# Editing a minibinder against an Actinomycetota DUF3795 protein

The target was a DUF3795 domain-containing protein from Actinomycetota, possibly one domain of it, and the binder was a 92-residue miniprotein. Nothing was measured in the lab; every structure and outcome here was computed.

Target sequence: MDTALTYEQILERLAPCGLDCERCVRYEKGRVRRQATELAQSLAGFENLAPRMAEHAPVLQSYEGFREVLDHLTQGGCSGCRAGGGLLPFCAARTCHAEKAVDYCFQCDEYPCERNSYPEPLHRGWRERNERMRTLGVERFYEESLESPRY

Starting design: GKKELSEFDAFEIWAIVDKLYQKELKKYKKEKKKEFKENGSGLSDKEEDKLIEKEFMEKTKKKFIKLFHKLVDKFAKEGKSFKELEKIAENQ

Predicted structure:
Amino acid sequence: MDTALTYEQILERLAPCGLDCERCVRYEKGRVRRQATELAQSLAGFENLAPRMAEHAPVLQSYEGFREVLDHLTQGGCSGCRAGGGLLPFCAARTCHAEKAVDYCFQCDEYPCERNSYPEPLHRGWRERNERMRTLGVERFYEESLESPRY
Amino acid sequence: GKKELSEFDAFEIWAIVDKLYQKELKKYKKEKKKEFKENGSGLSDKEEDKLIEKEFMEKTKKKFIKLFHKLVDKFAKEGKSFKELEKIAENQ
Repeated sequence: MDTALTYEQILERLAPCGLDCERCVRYEKGRVRRQATELAQSLAGFENLAPRMAEHAPVLQSYEGFREVLDHLTQGGCSGCRAGGGLLPFCAARTCHAEKAVDYCFQCDEYPCERNSYPEPLHRGWRERNERMRTLGVERFYEESLESPRY
Repeated sequence: GKKELSEFDAFEIWAIVDKLYQKELKKYKKEKKKEFKENGSGLSDKEEDKLIEKEFMEKTKKKFIKLFHKLVDKFAKEGKSFKELEKIAENQ
């Protein structure tokens, strides 16, 4: 936590469109999936004890529901747009970065474009992130983004 | 009341559309794999998959983008719930 990330390290965390995959619940290499997996492993067998403990700690009556959510978070499902994945099948940014030989949308000669077919709130978010990266540079933008929650 | 469409709401609506897309792709792929087996494609399974997925995307892209924008409008302008949007998508 004491070292600023390099441009190259940030490429592993931000999608070409500027979204933060590292903090996304769906990213296979993201912290949410990693932390959920570790916690699920640490809690192996706890489902046998939680009902008995609920007699003294009532919040544990919800353990079964909690475990269902936790197990869901271990699944991931998105390998990331830089690895040929991504969960938005119609989003051109999944492939444009490789075709245009850029790391981010703001670096493309055609930016801003309509190729990704975003509805207004997605288009606005995309523009805001990419304009901020253009203004601050990727490193400073990433540091700034961490001052707010991902969700 | 009216619902403001957040970026997260838009992603949820894309997930609804994607669910239908994957269902139809599965049916399309099954049909195309049968044709390849009968005619002999000369391609590996992975090569066949990539070809089929590319063809399906090109054939259906406009349809699913139109559906996506329709669902956005129903959410934002008519106040439809995500559950209602799923039913609308299924009834295409």

The binder began with two helices against the target. On helix 1, F11 and W14 met a hydrophobic patch around target L88 and L122, and E7 formed a salt bridge with target R129. On helix 2, M57, F64 and I65 gathered around target F90, while F68 and H69 lay against target P119. Each round edited the best design so far, called the reference.

## 1. Round with E7->D

The E7->D variant was predicted to bind the target better. On helix 1, glutamate had touched target L122 and paired with R129; the shorter aspartate touched L19 and paired with R150. The binder shifted, bringing its F11 onto target L87 and W14 onto P89, so the gain may have reflected the whole rearrangement. This became the reference.

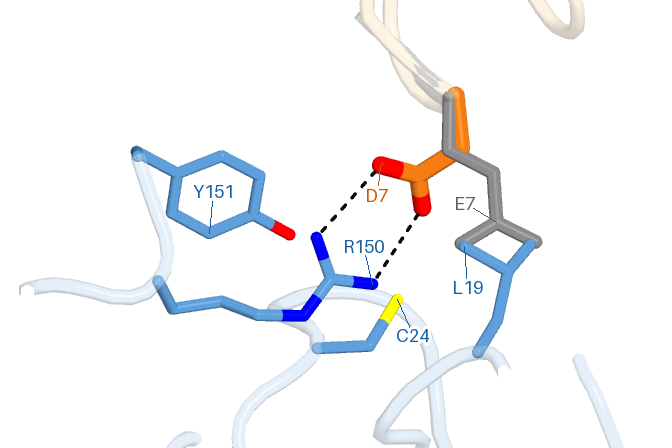
E7->D near target L19, R150 and Y151, with the old binder laid onto the new pose, the old side chain gray, the new one orange and target residues blue. These views use one predicted model apiece and draw its polar contacts as dashes; the text counts only contacts that most of the models share.

## 2. Round with I65->K

I65->K appeared to leave predicted affinity far lower. The helix 2 isoleucine had rested against target F90 and S117, and with lysine the binder could not be placed reliably. A charged group probably suited this nonpolar contact poorly.

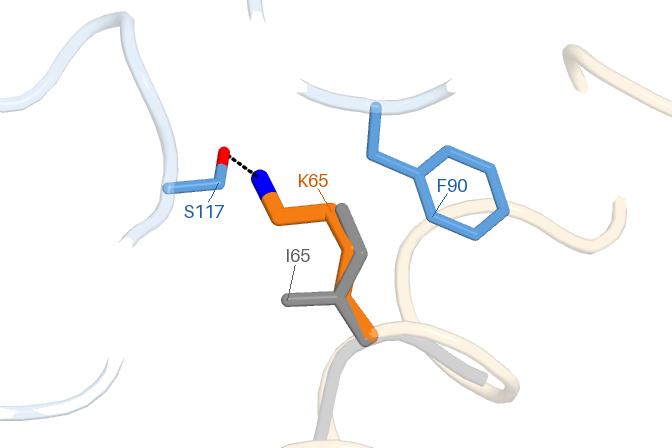
I65->K beside target F90 and S117.

## 3. Round with F11->M + E12->M

Modeling suggested that, upon F11->M + E12->M, the binder lost affinity. On helix 1, M11 kept target L87 but traded L88 for R26, while M12 could not maintain the glutamate's salt bridge to R26. Either loss could have been responsible.

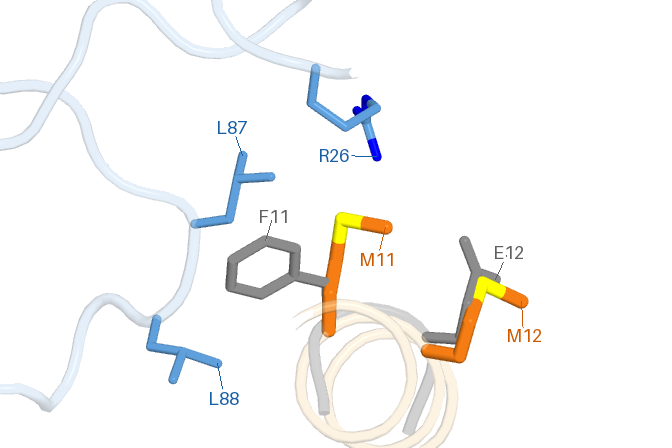
F11->M + E12->M with target R26, L87 and L88.

## 4. Round with F11->W + H69->N

For F11->W + H69->N, the computed consequence was much weaker binding, with no dependable pose. Binder F11 had sat against target L87 and L88, while H69 on helix 2 had touched P119 and hydrogen-bonded to the S117 backbone. Tryptophan may have been too bulky, or asparagine too short.

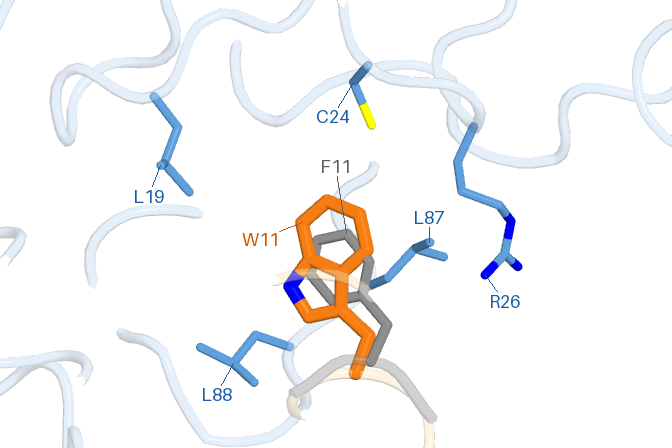
F11->W near target L19, R26, L87 and L88.

## 5. Round with E12->D + I65->M

The E12->D + I65->M variant was expected to bind far worse and had no convincing placement. Aspartate shortened the side chain that had reached target R26, and methionine replaced the branched one against target F90 and S117. Preserving charge and hydrophobicity was apparently not enough.

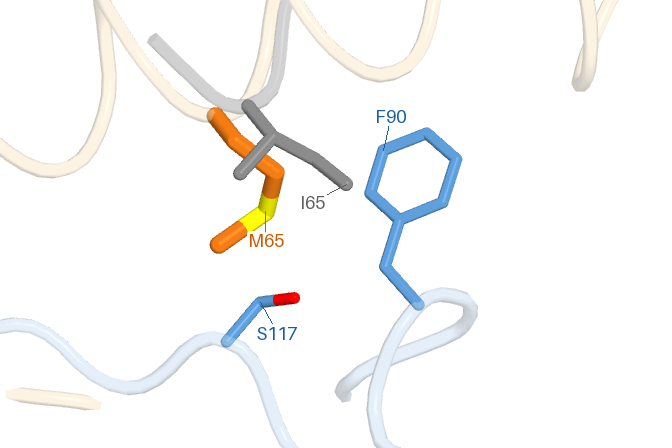
I65->M next to target F90 and S117.

## 6. Round with F11->V + H69->W

F11->V + H69->W left modeled affinity much lower, and the pose was uncertain. Valine offered less surface to target L87 and L88, while tryptophan may not have fitted where histidine met target S117 and P119. Their effects could not be separated.

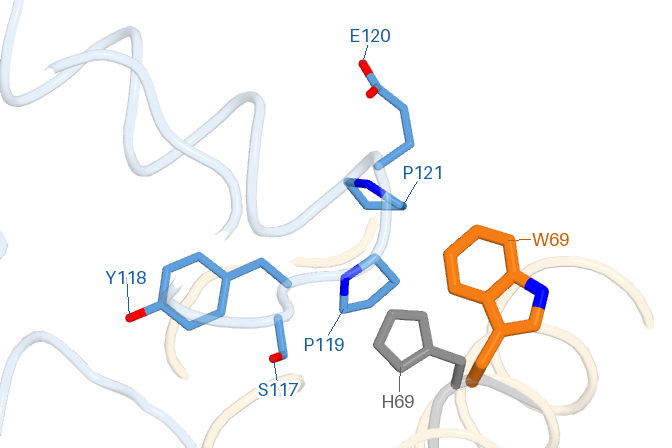
H69->W along target S117 to P121.

## 7. Round with A10->K

Upon A10->K, modeling indicated a large loss of affinity, and no trustworthy complex emerged. The helix 1 alanine had touched target L122, suggesting a close fit with little room for a long, charged side chain.

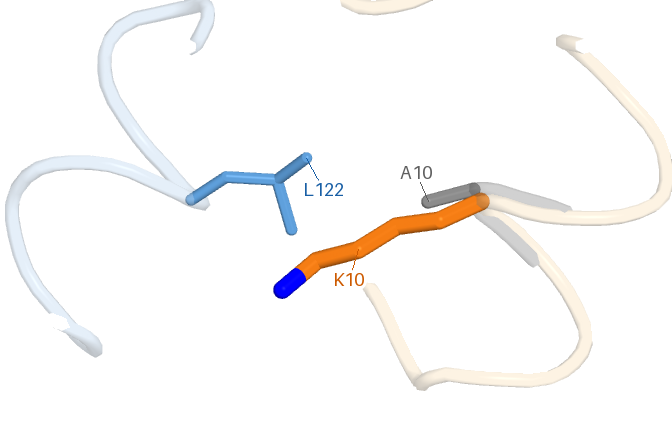
A10->K beside target L122, with the variant laid onto the earlier design's pose.

## 8. Round with D7->E + K83->S

With D7->E + K83->S, predicted binding worsened. The binder shifted, and residue 7 exchanged target R150 for R129. Binder F11 regained target L19 and L122 but lost L87, and W14 lost P89, much like round 1 in reverse. Position 83, on helix 3, had no lasting target contact in either form.

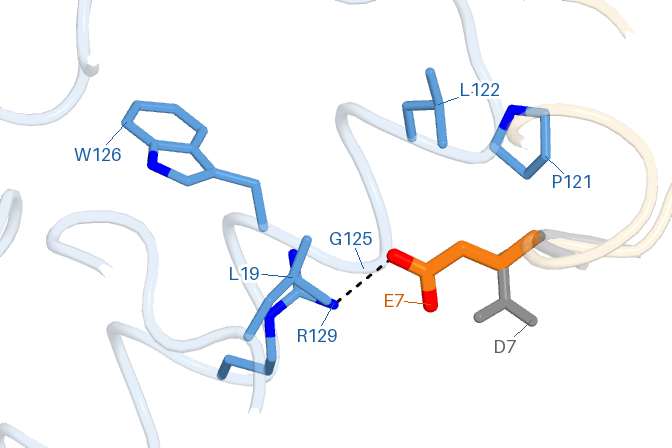
D7->E near target L19, L122 and R129, with the old binder laid onto the new pose.

## 9. Round with F11->L

The F11->L variant was predicted to bind worse. Leucine held on to target L88 but no longer reached L87. This single edit suggested that the broader phenylalanine ring covered the two leucines better.

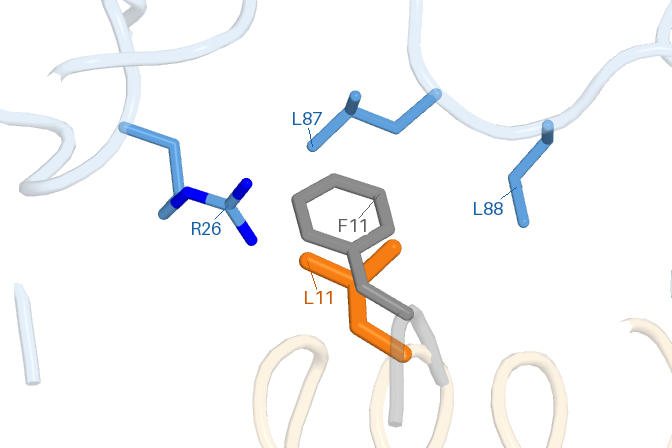
F11->L with target R26, L87 and L88.

## 10. Round with D7->E + F64->W

D7->E + F64->W left computed affinity higher. In a shifted pose, binder E7 paired with target R129 and touched L122 and G125. Binder L5 gained a backbone hydrogen bond to target R124 and F8 met Y151, although E12 lost its bridge to R26.

This became the reference. It differed from the start only by F64->W, pointing to the helix 2 tryptophan as the useful edit. The contacts did not explain why, since position 64 had no steady target contact just before or after this round.

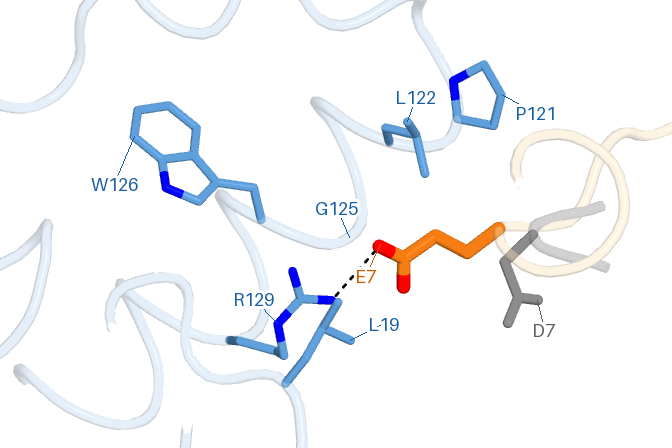
D7->E among target L122, G125, W126 and R129, with the old binder laid onto the new pose.

## 11. Round with M57->Q

Modeling suggested that M57->Q cost the binder much of its affinity. The helix 2 methionine had lain across target P89 and F90. Glutamine kept F90 and hydrogen-bonded to the P89 backbone, but binder L5 lost its bond to target R124, and E7 left L122 and G125. The new polar contact seemed a poor substitute for nonpolar packing.

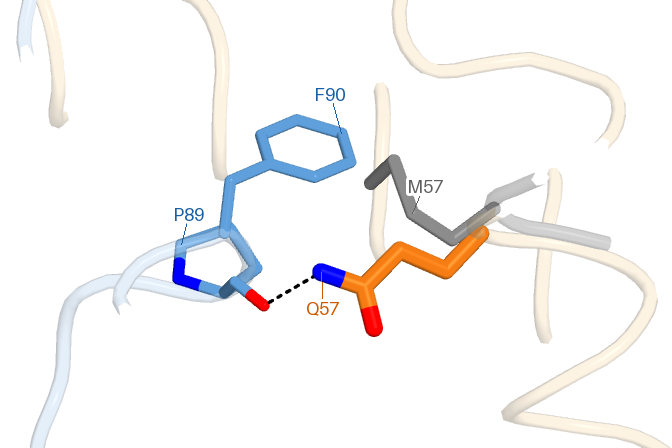
M57->Q at target P89 and F90, with the old binder laid onto the new pose.

## 12. Round with L5->E + V72->F

For L5->E + V72->F, predicted binding fell sharply. In the binder's opening loop, E5 only grazed target P121 and L122, and the backbone bond to R124 was gone. On helix 2, F72 added target L122 to valine's contacts with P119 and P121, while binder E7 switched from target R129 to R150. Either the new charge or the larger ring could have disturbed the fit.

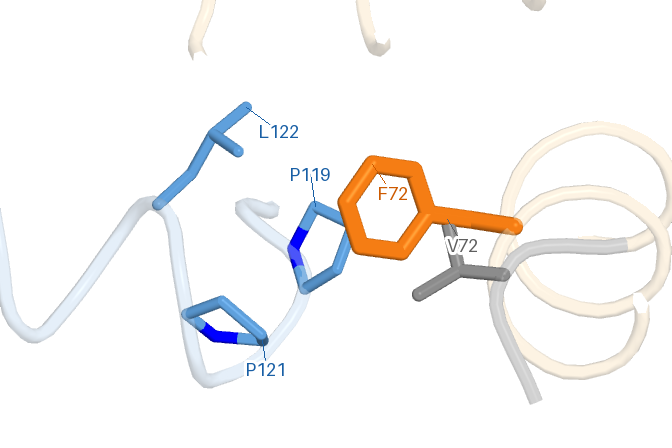
V72->F against target P119, P121 and L122.

## 13. Round with E7->R + V72->I

The E7->R + V72->I variant was expected to bind far worse, and its position on the target was unresolved. Arginine put a positive charge where glutamate had paired with target R129, making repulsion plausible. The extra bulk of isoleucine near target P119 and P121 could also have contributed.

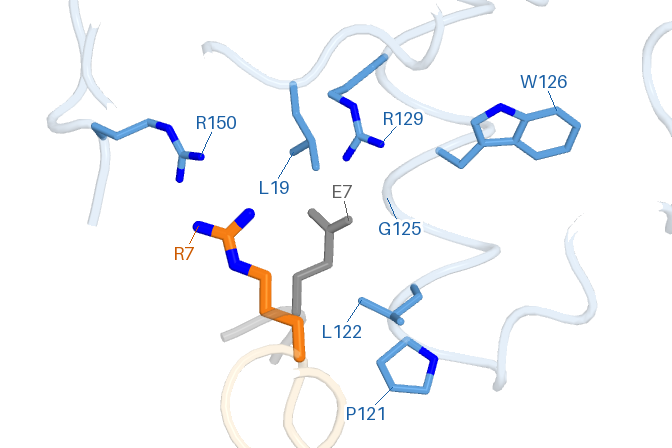
E7->R near target L122, R129 and R150.

## 14. Round with F68->W

F68->W appeared to lower modeled affinity. The larger helix 2 ring kept target F90, P119 and L122 and added L88. However, binder A10 lost target L122 and Y21 lost P89, so the tryptophan may have nudged helix 1 away.

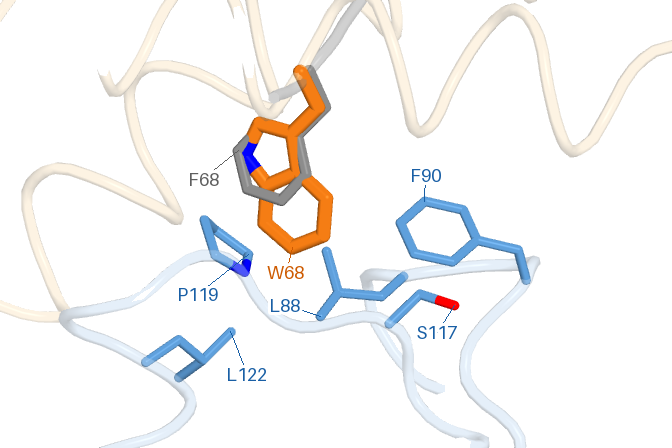
F68->W among target L88, F90, P119 and L122.

## 15. Round with L5->A + E55->L

Upon L5->A + E55->L, the binder gained predicted affinity. A5 preserved both the contact with target P121 and the backbone bond to R124, and neighboring binder E4 now lay against R124. Position 55 on helix 2 had no steady target contact either way. The smaller alanine may have let the loop settle closer, though neither edit was tested alone. Both were carried into the new reference.

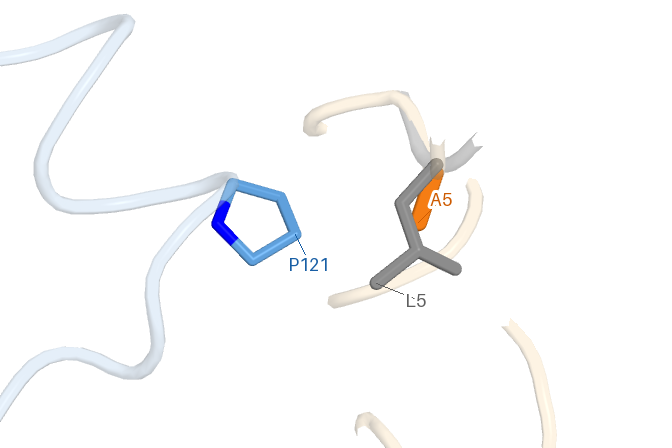
L5->A beside target P121.

## 16. Round with E4->W

With E4->W, computed binding held about level. Tryptophan still lay against target R124 but gave up glutamate's salt bridge, suggesting that this loop position did not depend on charge pairing. The reference kept E4.

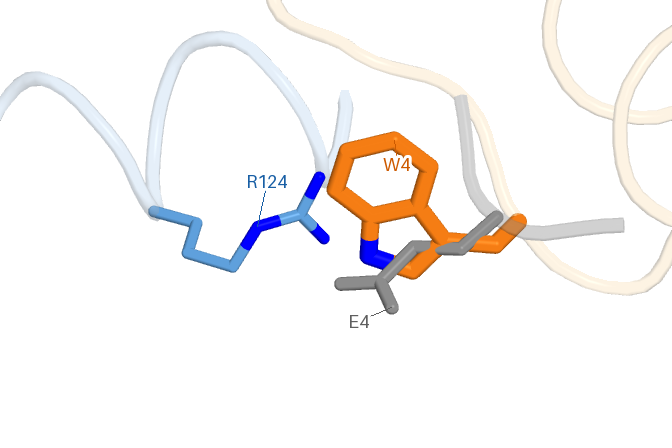
E4->W next to target R124.

## 17. Round with I65->S + H69->F

The I65->S + H69->F variant was predicted to bind far worse and gave no reliable pose. Serine removed nonpolar surface facing target F90, and phenylalanine lacked the ring nitrogens with which histidine could bond to the target S117 backbone. Either could have mattered.

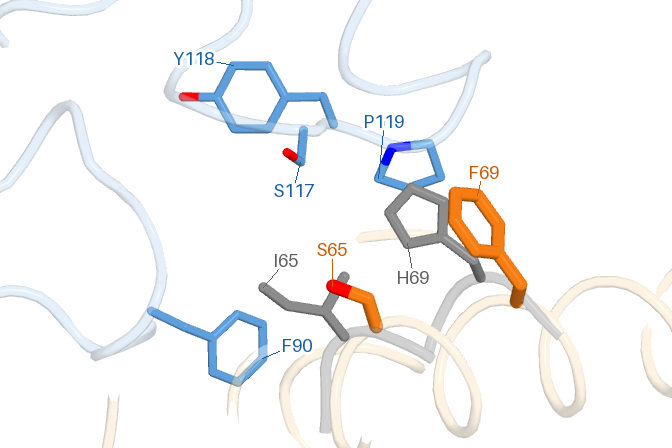
I65->S + H69->F with target F90, S117, Y118 and P119.

## What the predictions favored

The best design came from round 15 and carried L5->A + E55->L + F64->W, with E7 restored. It had a confidently modeled interface and was predicted to bind far better than the start.

Final design: GKKEASEFDAFEIWAIVDKLYQKELKKYKKEKKKEFKENGSGLSDKEEDKLIEKLFMEKTKKKWIKLFHKLVDKFAKEGKSFKELEKIAENQ

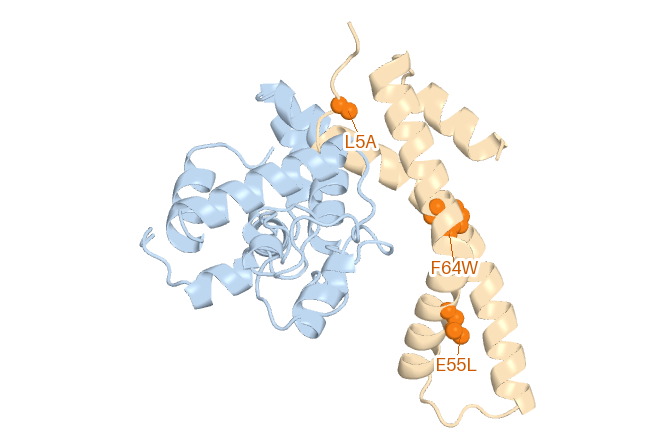
The whole final complex, with the target pale blue, the binder pale orange and side chains that differ from the start as orange spheres.

The predictions favored closely fitted nonpolar side chains over target L87 to F90 and P119 to L122. On the binder, that meant a small A10, aromatic F11 and F68, and hydrophobic M57 and I65. W14 also covered target L87 to F90, though it was never varied. Tryptophan was favored at binder position 64 without a clear contact to explain it.

At the edges, the favored designs kept an acid at binder position 7 for target R129 or R150, and the best had a backbone hydrogen bond from A5 to target R124. H69 against target S117 and the compact V72 against P119 and P121 also seemed worth keeping, although both were changed only alongside other edits.

The predictions argued against lysine at binder position 10 or 65, glutamine at 57, leucine at 11 and tryptophan at 68. An added contact did not ensure better predicted binding when the rest of the binder lost its fit.